Biochemist: The target is an N-acetylmuramidase domain-containing protein from Leptolyngbya sp. 'hensonii', possibly just one domain of it, and the binder is a 74-residue minibinder.

Target: MINVSVATIKAVVEVETSGGGFLPDGRPKILFEAHYFSYYTNHVYDDSHPNISSYSWNRSLYIGGAAEYNRLNQAIALNRTAALMSASWGLGQIMGDNFRAAGYANVEAFVKDMYESAGKQLQAMVNFIRANSLDDELRRQDWAGFANGYNGPAYRQNQYDLKLKAAYERFISRG

Starting binder: ERLIFGGPNPPTREFFRELRRMFREEYGPEGDEFADADEDDPESFEEAFETGSERFREFMRELARKYPRFFRVI

Backbone model:
């Protein structure tokens, strides 16, 4: 498959995710990005629907948690494909417009599997890591290189490389 | 063409500081097209991209390919 040990994958999940990929009500965790929706709909909704369509990134628009579905559902009513592409989904918080990197032919297939199970959400995360060429860093146990690519250039601020190494060492000690 | 920030984590001040540092490392302080961008205002970085040189936009396109979780050039 990706040829990366189970302990490595468990370490990545522990460090890089915020618990599970599902809300208490059973739906995938999401975060809706109004500026992506604006872009994918050519800004036609920016004036009429500023809560779900904004020209620029606006952190004040985020609701968080289950309430994010209020924004997503309004966007779906306007343009379903753009709406699904403009949210991040599940365990890996993968943007819908990255469906191809997640291993899917279209955003509908991606979202369907994000609803399906934690296993499907994990597979999408693994596919995304491989598609972005970060699997080699994991195979080489280059935690800093992986954190740079996955968490971004400021990864040392939150010690992602050290957290990944520590988590990996715990998982291999359990066998 | 447009620079779009986004992803599962909102851009932080430290993220923007690192972008500025990377550009200065590649092109030196005299080529700093982030000079007027405010690390607490993501829109100022989008504006810098739109008005920047082709060299600067090419640099940002390469970074967007490297960090697809955090921003795109579209």
């Amino acid at each position: 498959m990706i040829n990366v040990s189970v302990a490595t994958i468990k370490a990545v999940v522990e460090v890089e995710t915020s618990g599970g990929g599902f809300l208490p009500d059973g739906r995938p965790k999401i975060l809706f990005e109004a500026h992506y929706f604006s872009y994918y709909t050519n800004h036609v909704y920016d004036d009429s629907h500023p809560n779900i369509s904004s020209y620029s990134w606006n952190r004040s628009l985020y609701i968080g948690g289950a309430a994010e579905y209020n924004r997503l559902n309004q966007a779906i009513a306007l343009n379903r494909t753009a709406a699904l592409m403009s949210a991040s989904w599940g365990l890996g918080q993968i943007m819908g417009d990255n469906f191809r990197a997640a291993g899917y032919a279209n955003v509908e297939a991606f979202v369907k599997d994000m609803y399906e199970s934690a296993g499907k959400q994990l597979q999408a995360m693994v596919n995304f890591i491989r598609a972005n060429s970060l699997d080699d860093e994991l195979r080489r146990q280059d935690w800093a290189g992986f954190a740079n690519g996955y968490n971004g250039p400021a990864y040392r601020q939150n010690q992602y490389d050290l957290k990944l190494k520590a988590a990996y060492e715990r998982f291999i000690s359990r066998g | 063409e447009r620079l779009i920030f986004g992803g599962p984590n909102p851009p932080t001040r430290e993220f923007f500081r690192e972008l500025r540092r990377m550009f200065r490392e590649e092109y030196g302080p005299e080529g700093d097209e982030f000079a007027d961008a405010d690390e607490d205002d993501p829109e100022s970085f989008e504006e810098a991209f739109e008005t920047g040189s082709e060299r600067f936009r090419e640099f940002m396109r390469e970074l967007a390919r490297k960090y697809p979780r955090f921003f795109r050039v579209i």

What is the site like?

Structural biologist: It is a surface of helices and loops, rich in aromatics. The binder's strands lie against target H35, Y36 and Y39, with target Y55 and W57 in a nearby loop, and the binder also meets the target stretch from N148 to Q157. All structures and binding effects here are computed, not measured, and may be mistaken.

Biochemist: Take I4L. Binder I4, in the first strand, rests against target H35, Y36 and Y39.

Structural biologist: The mutant is predicted to bind better and becomes the baseline. Leucine keeps those neighbors, and binder F5 now touches target W57. Moving the branch away from the backbone may give an easier fit among the rings.

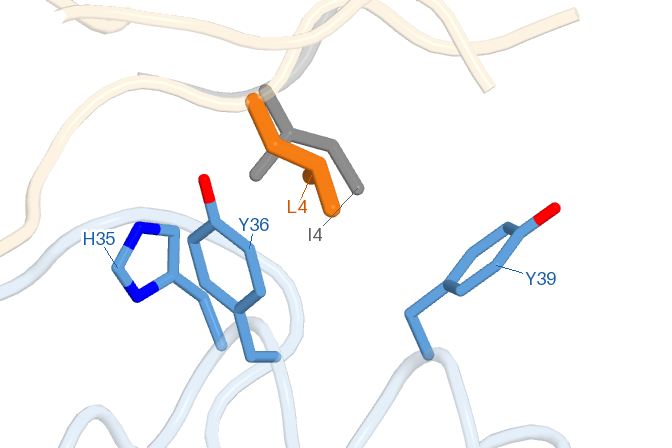
I4L beside target H35, Y36 and Y39, with the old side chain gray, the new one orange and target residues blue. These views use one predicted model apiece and draw its polar contacts as dashes; the text counts only contacts that most of the models share.

Biochemist: What about R2Q, in the same strand? The arginine lies along target Y39 and Y55 and hydrogen-bonds to the Y55 backbone.

Structural biologist: Predicted binding is weaker, so R2 stays. Glutamine retains the hydrogen bond and the Y39 contact but loses the packing against Y55. Arginine's length and flat, charged tip probably suit these tyrosines better.

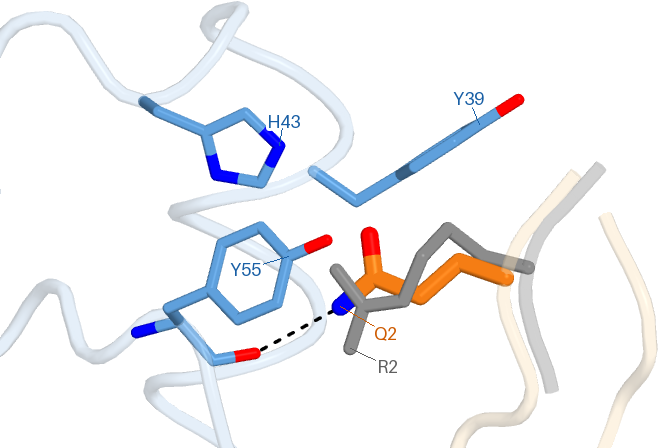
R2Q with target Y39, H43 and Y55.

Biochemist: G6V adds a side chain to a loop glycine that only grazes target E33, H35 and W57.

Structural biologist: It outperforms the baseline in silico and is carried forward. Valine reaches target Y36 and M95, apparently filling a hydrophobic space that glycine leaves empty. Binder L4 gains a backbone hydrogen bond to target Y36, binder P8 shifts from target Q93 to L31, and binder F5 and P11 let go of target W57.

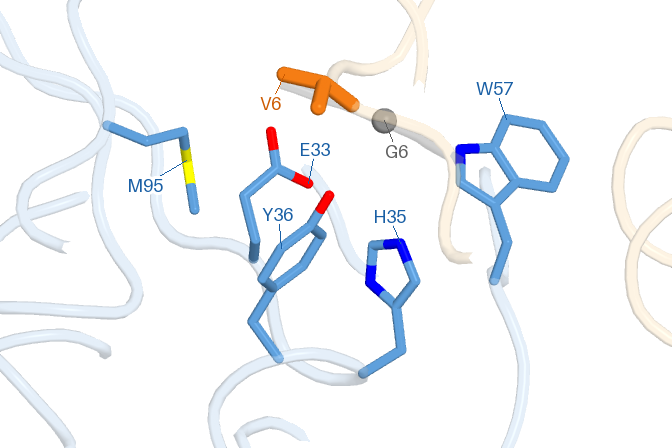
G6V with target E33, H35, Y36, W57 and M95.

Biochemist: And R69I? This loop arginine leans on target F128 and Y150 and hydrogen-bonds to the Y150 backbone.

Structural biologist: That mutant is much less likely to bind, by the model, and R69 remains. Isoleucine still touches Y150 but neither reaches F128 nor offers a side-chain donor, and binder Y67 loses its hydrogen bond to target N148. The position seems to need reach and polarity together.

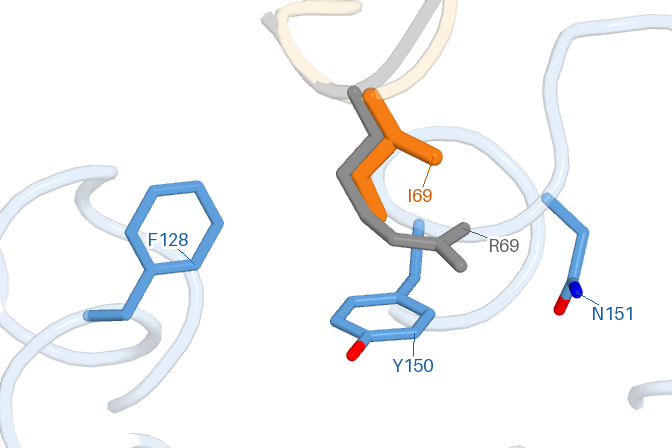
R69I with target F128, Y150 and N151.

Biochemist: Consider F5R/Y67R. The backbone of binder F5 hydrogen-bonds to target H35. Binder Y67, in a loop, hydrogen-bonds to target N148 and covers G149, G152 and P153.

Structural biologist: It is predicted to bind far worse and is dropped. The model cannot place this binder reliably, so there are no new contacts to interpret. Trading rings for flexible, charged chains may spoil the packing, but neither mutation can be singled out.

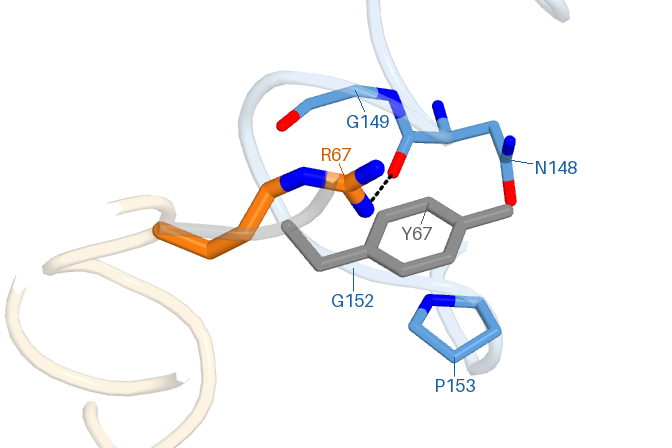
Y67R with target N148, G149, G152 and P153.

Biochemist: E18K reverses a charge in the first helix, where the glutamate touches target P153.

Structural biologist: Predicted binding is about the same, and the baseline keeps E18. Lysine touches target P153 and A154. Neither is charged, so the contact probably depends on the side chain's carbon stem.

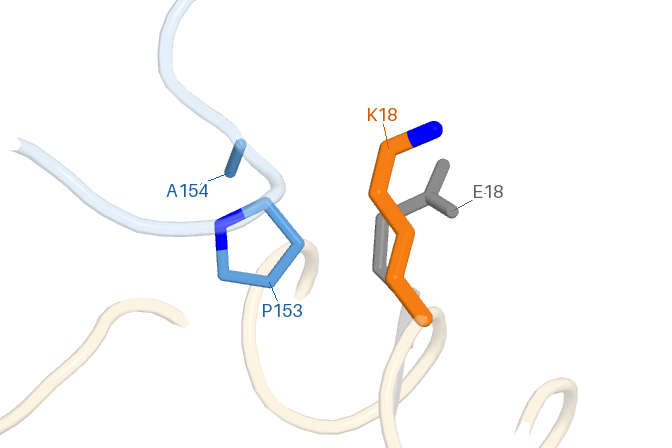
E18K with target P153 and A154.

Biochemist: How does E33D/E46I fare? The binder's own E33, in a loop, has no stable target contact, while E46 in its second helix hydrogen-bonds to the backbone of target W57.

Structural biologist: The pair is more likely to bind, by the model, and both mutations enter the baseline. Neither new residue holds a steady contact. Binder F5 and E43 now lie against target W57, while binder P42 leaves it, E43 leaves target S56, and binder E50 loses a hydrogen bond to target Y55. Repacking around the tryptophan might help, though the contacts give no clear explanation.

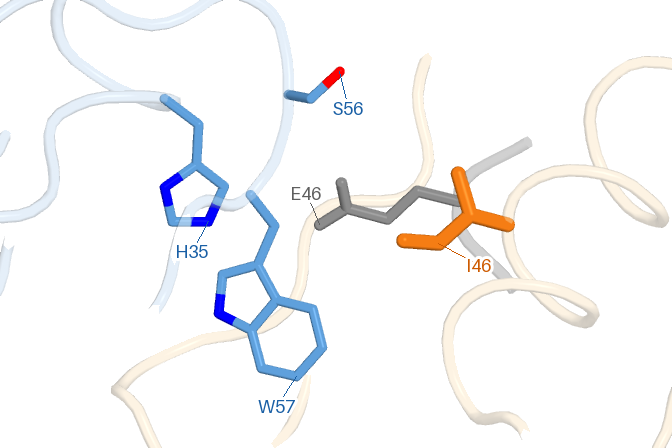
E46I with target H35, S56 and W57.

Biochemist: L4F/P10F brings in two rings. Binder L4 sits against target H35 and Y36, with a backbone hydrogen bond to Y36, and loop residue P10 rests on target W57 and R59.

Structural biologist: This one underperforms badly in silico, so the baseline stands. F4 touches target H35, Y36 and Y39 but lacks the backbone bond, and F10 only brushes W57. Binder R2 also loses target Y39, and binder T12 its hydrogen bond to target Q157. Extra bulk may displace the strand, or the loop may need proline's rigidity.

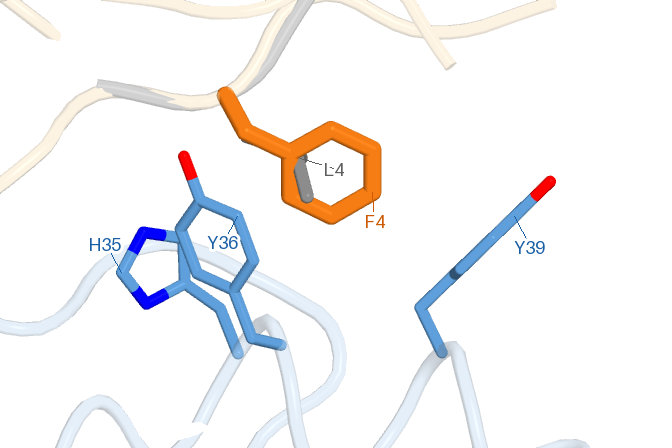
L4F with target H35, Y36 and Y39.

Biochemist: What of V6S/T51S? Binder V6 is touching target M95, and T51, in the second helix, has no lasting target contact.

Structural biologist: Predicted binding is much weaker, and neither mutation is kept. S51 makes no steady contact either, while S6 loses M95 and merely skims target E33, Y36 and W57. Binder G7 loses backbone hydrogen bonds to target W57 and Y62, and binder P8 comes off Y62. Valine may help seat the whole loop, although T51S could contribute to the loss.

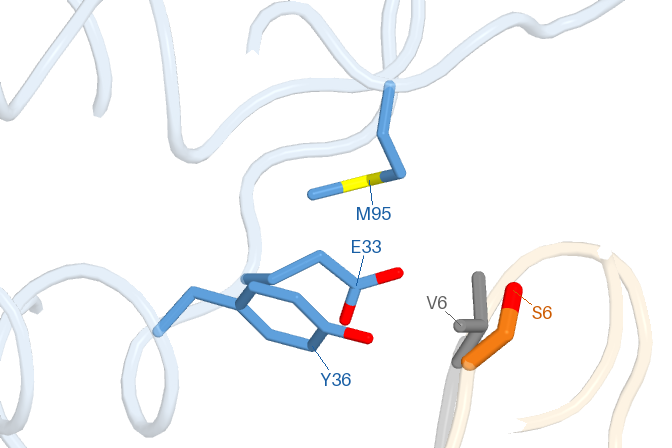
V6S with target E33, Y36 and M95.

Biochemist: M60L changes a residue in the third helix that has no steady contact with the target.

Structural biologist: It is predicted to bind far worse, so methionine stays. Leucine makes no stable contact either, and binder E43 loses target W57, which hardly explains so large an effect. Perhaps the branched side chain disturbs the binder's own packing.

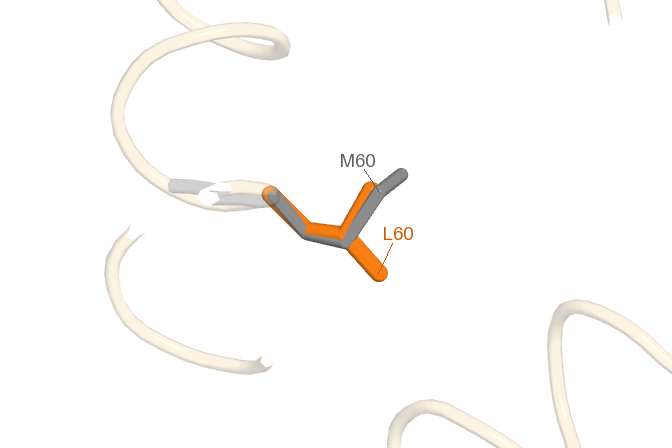
M60L, with no target residue close enough to be drawn.

Biochemist: Then there is T12S/F16L/A64S. Loop residue T12 hydrogen-bonds to target Q157, while F16 and A64, in the first and third helices, have no regular target partners.

Structural biologist: Predicted binding is stronger, and all three join the baseline. Yet S12 gives up the hydrogen bond and just grazes target A154, and L16 and S64 form no steady contacts. The interface does not account for the gain, which could come from within the binder's fold.

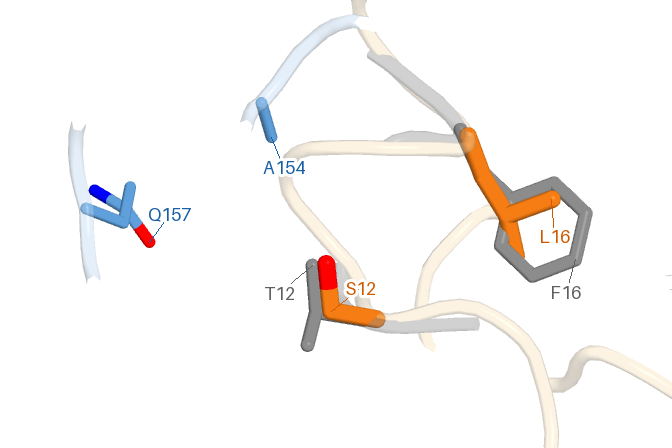
T12S and F16L with target A154 and Q157.

Biochemist: Y67F/R69V/F70T alters a single loop. Binder Y67 hydrogen-bonds to target N148 and covers G149, G152 and P153. Binder R69 holds target F128 and Y150, and F70 lies on target N151.

Structural biologist: By the model, the mutant is far less likely to bind, and it is set aside. F67 keeps the packing but has no hydroxyl for the hydrogen bond. V69 touches only Y150, and T70 scarcely reaches N151. The loss at position 69 echoes R69I, though all three mutations may matter.

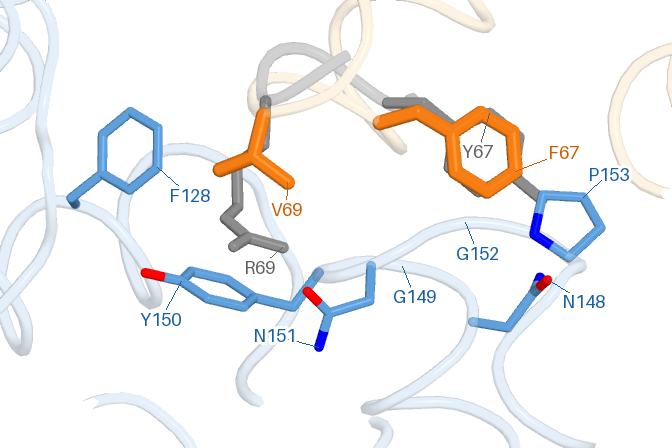
Y67F and R69V with target F128, N148, G149, Y150, N151, G152 and P153.

Biochemist: And V6S/I46E/K66R? Binder V6 contacts target M95, I46 has no steady partner, and K66, in the third helix, lightly brushes target N148 and G149.

Structural biologist: It underperforms by a wide margin in silico, leaving the baseline unchanged. E46 lies on target W57 and regains the hydrogen bond to its backbone, binder E50 bonds to target Y55 again, and R66 only grazes G149. But S6 again loses M95. Both mutants containing V6S do poorly, which points to serine without isolating it.

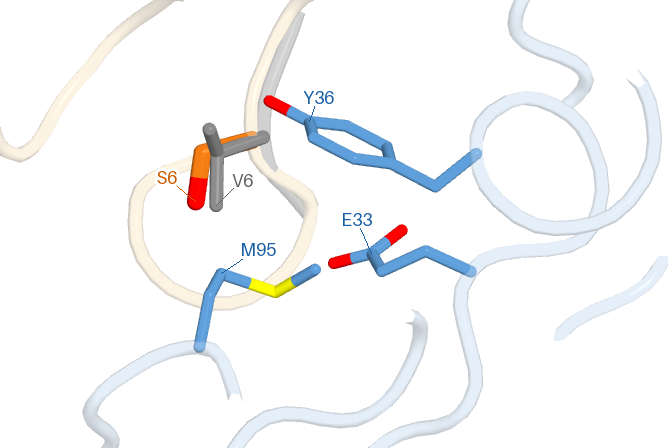
V6S with target E33, Y36 and M95.

Biochemist: P29E/E62R changes a binder loop and the third helix. Neither residue has a persistent target contact.

Structural biologist: It is predicted to bind about as well as the baseline, and is not adopted. The new residues also make no steady contact, so their charges probably matter little to the target.

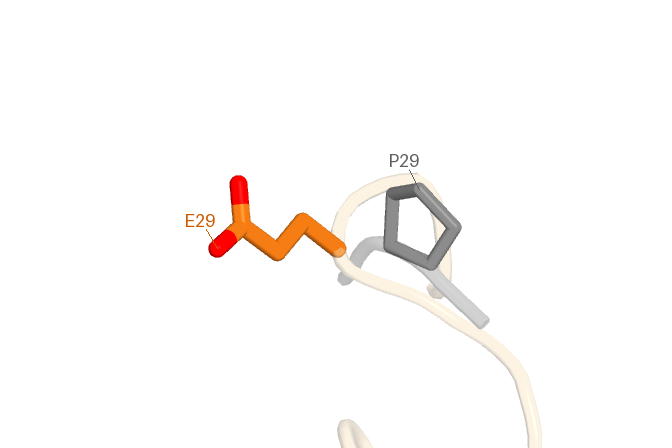
P29E, with no target residue near enough to be drawn.

Biochemist: What happens with L4Y/F5H/F70I? Binder L4 meets target H35 and Y36, F5 lies on target W57 with a backbone hydrogen bond to H35, and F70 touches target N151.

Structural biologist: Predicted binding is far weaker, and the mutant is discarded. No trustworthy binding arrangement emerges, so any reason is tentative. As in L4F/P10F, a ring at position 4 may crowd the strand, but replacing either phenylalanine could also be responsible.

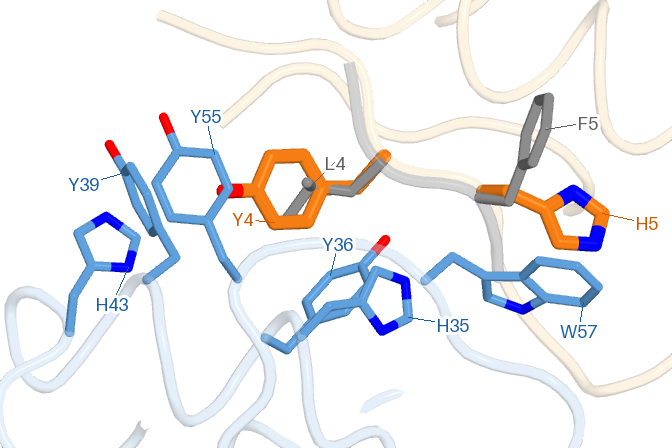
L4Y and F5H with target H35, Y36, Y39, H43, Y55 and W57.

Biochemist: Which design is best overall?

Structural biologist: The one carrying I4L/G6V/T12S/F16L/E33D/E46I/A64S. It is predicted to bind far better than the start, with a confidently modelled interface.

Final binder: ERLLFVGPNPPSREFLRELRRMFREEYGPEGDDFADADEDDPESFIEAFETGSERFREFMRELSRKYPRFFRVI

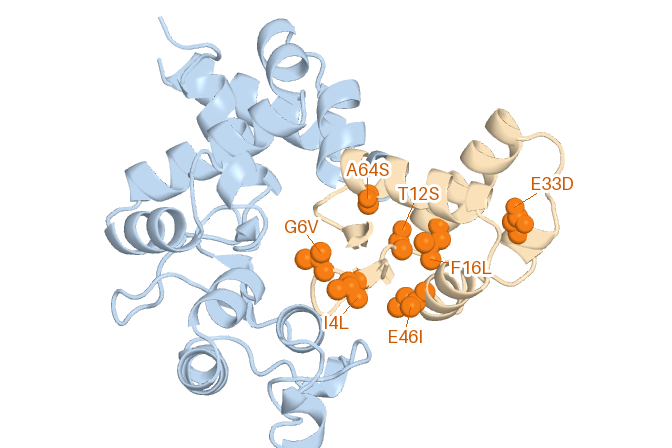
The final complex, with the target pale blue, the binder pale orange and side chains that differ from the start as orange spheres.

Biochemist: So what does this target want from a binder?

Structural biologist: Along the first strand and its loop, the predictions favor arginine at position 2 against target Y39 and Y55, leucine at 4 against target H35 and Y36, and a compact hydrophobe, valine, at 6 against target M95. Binder F5 and P10 rest on target W57, and the backbone of binder G7 hydrogen-bonds to target E33, W57 and Y62.

At the other end of the chain, they favor a long hydrogen-bond donor, arginine, at 69 for target F128 and Y150. Rings at 67 and 70 also look worth keeping, for target N148 and N151 respectively, though neither is tested alone. Binder R72, which forms a salt bridge with target D97 and a hydrogen bond to N98, and binder I74, against target Y36 and Y39, are never varied.

Charge changes at binder positions 18, 29 and 62 appear tolerated. The predictions argue against glutamine at 2, short hydrophobes at 69 and leucine at 60, even though that position lies off the interface. Less certainly, since they appear only alongside other mutations, they also disfavor serine at 6 and aromatic rings at 4.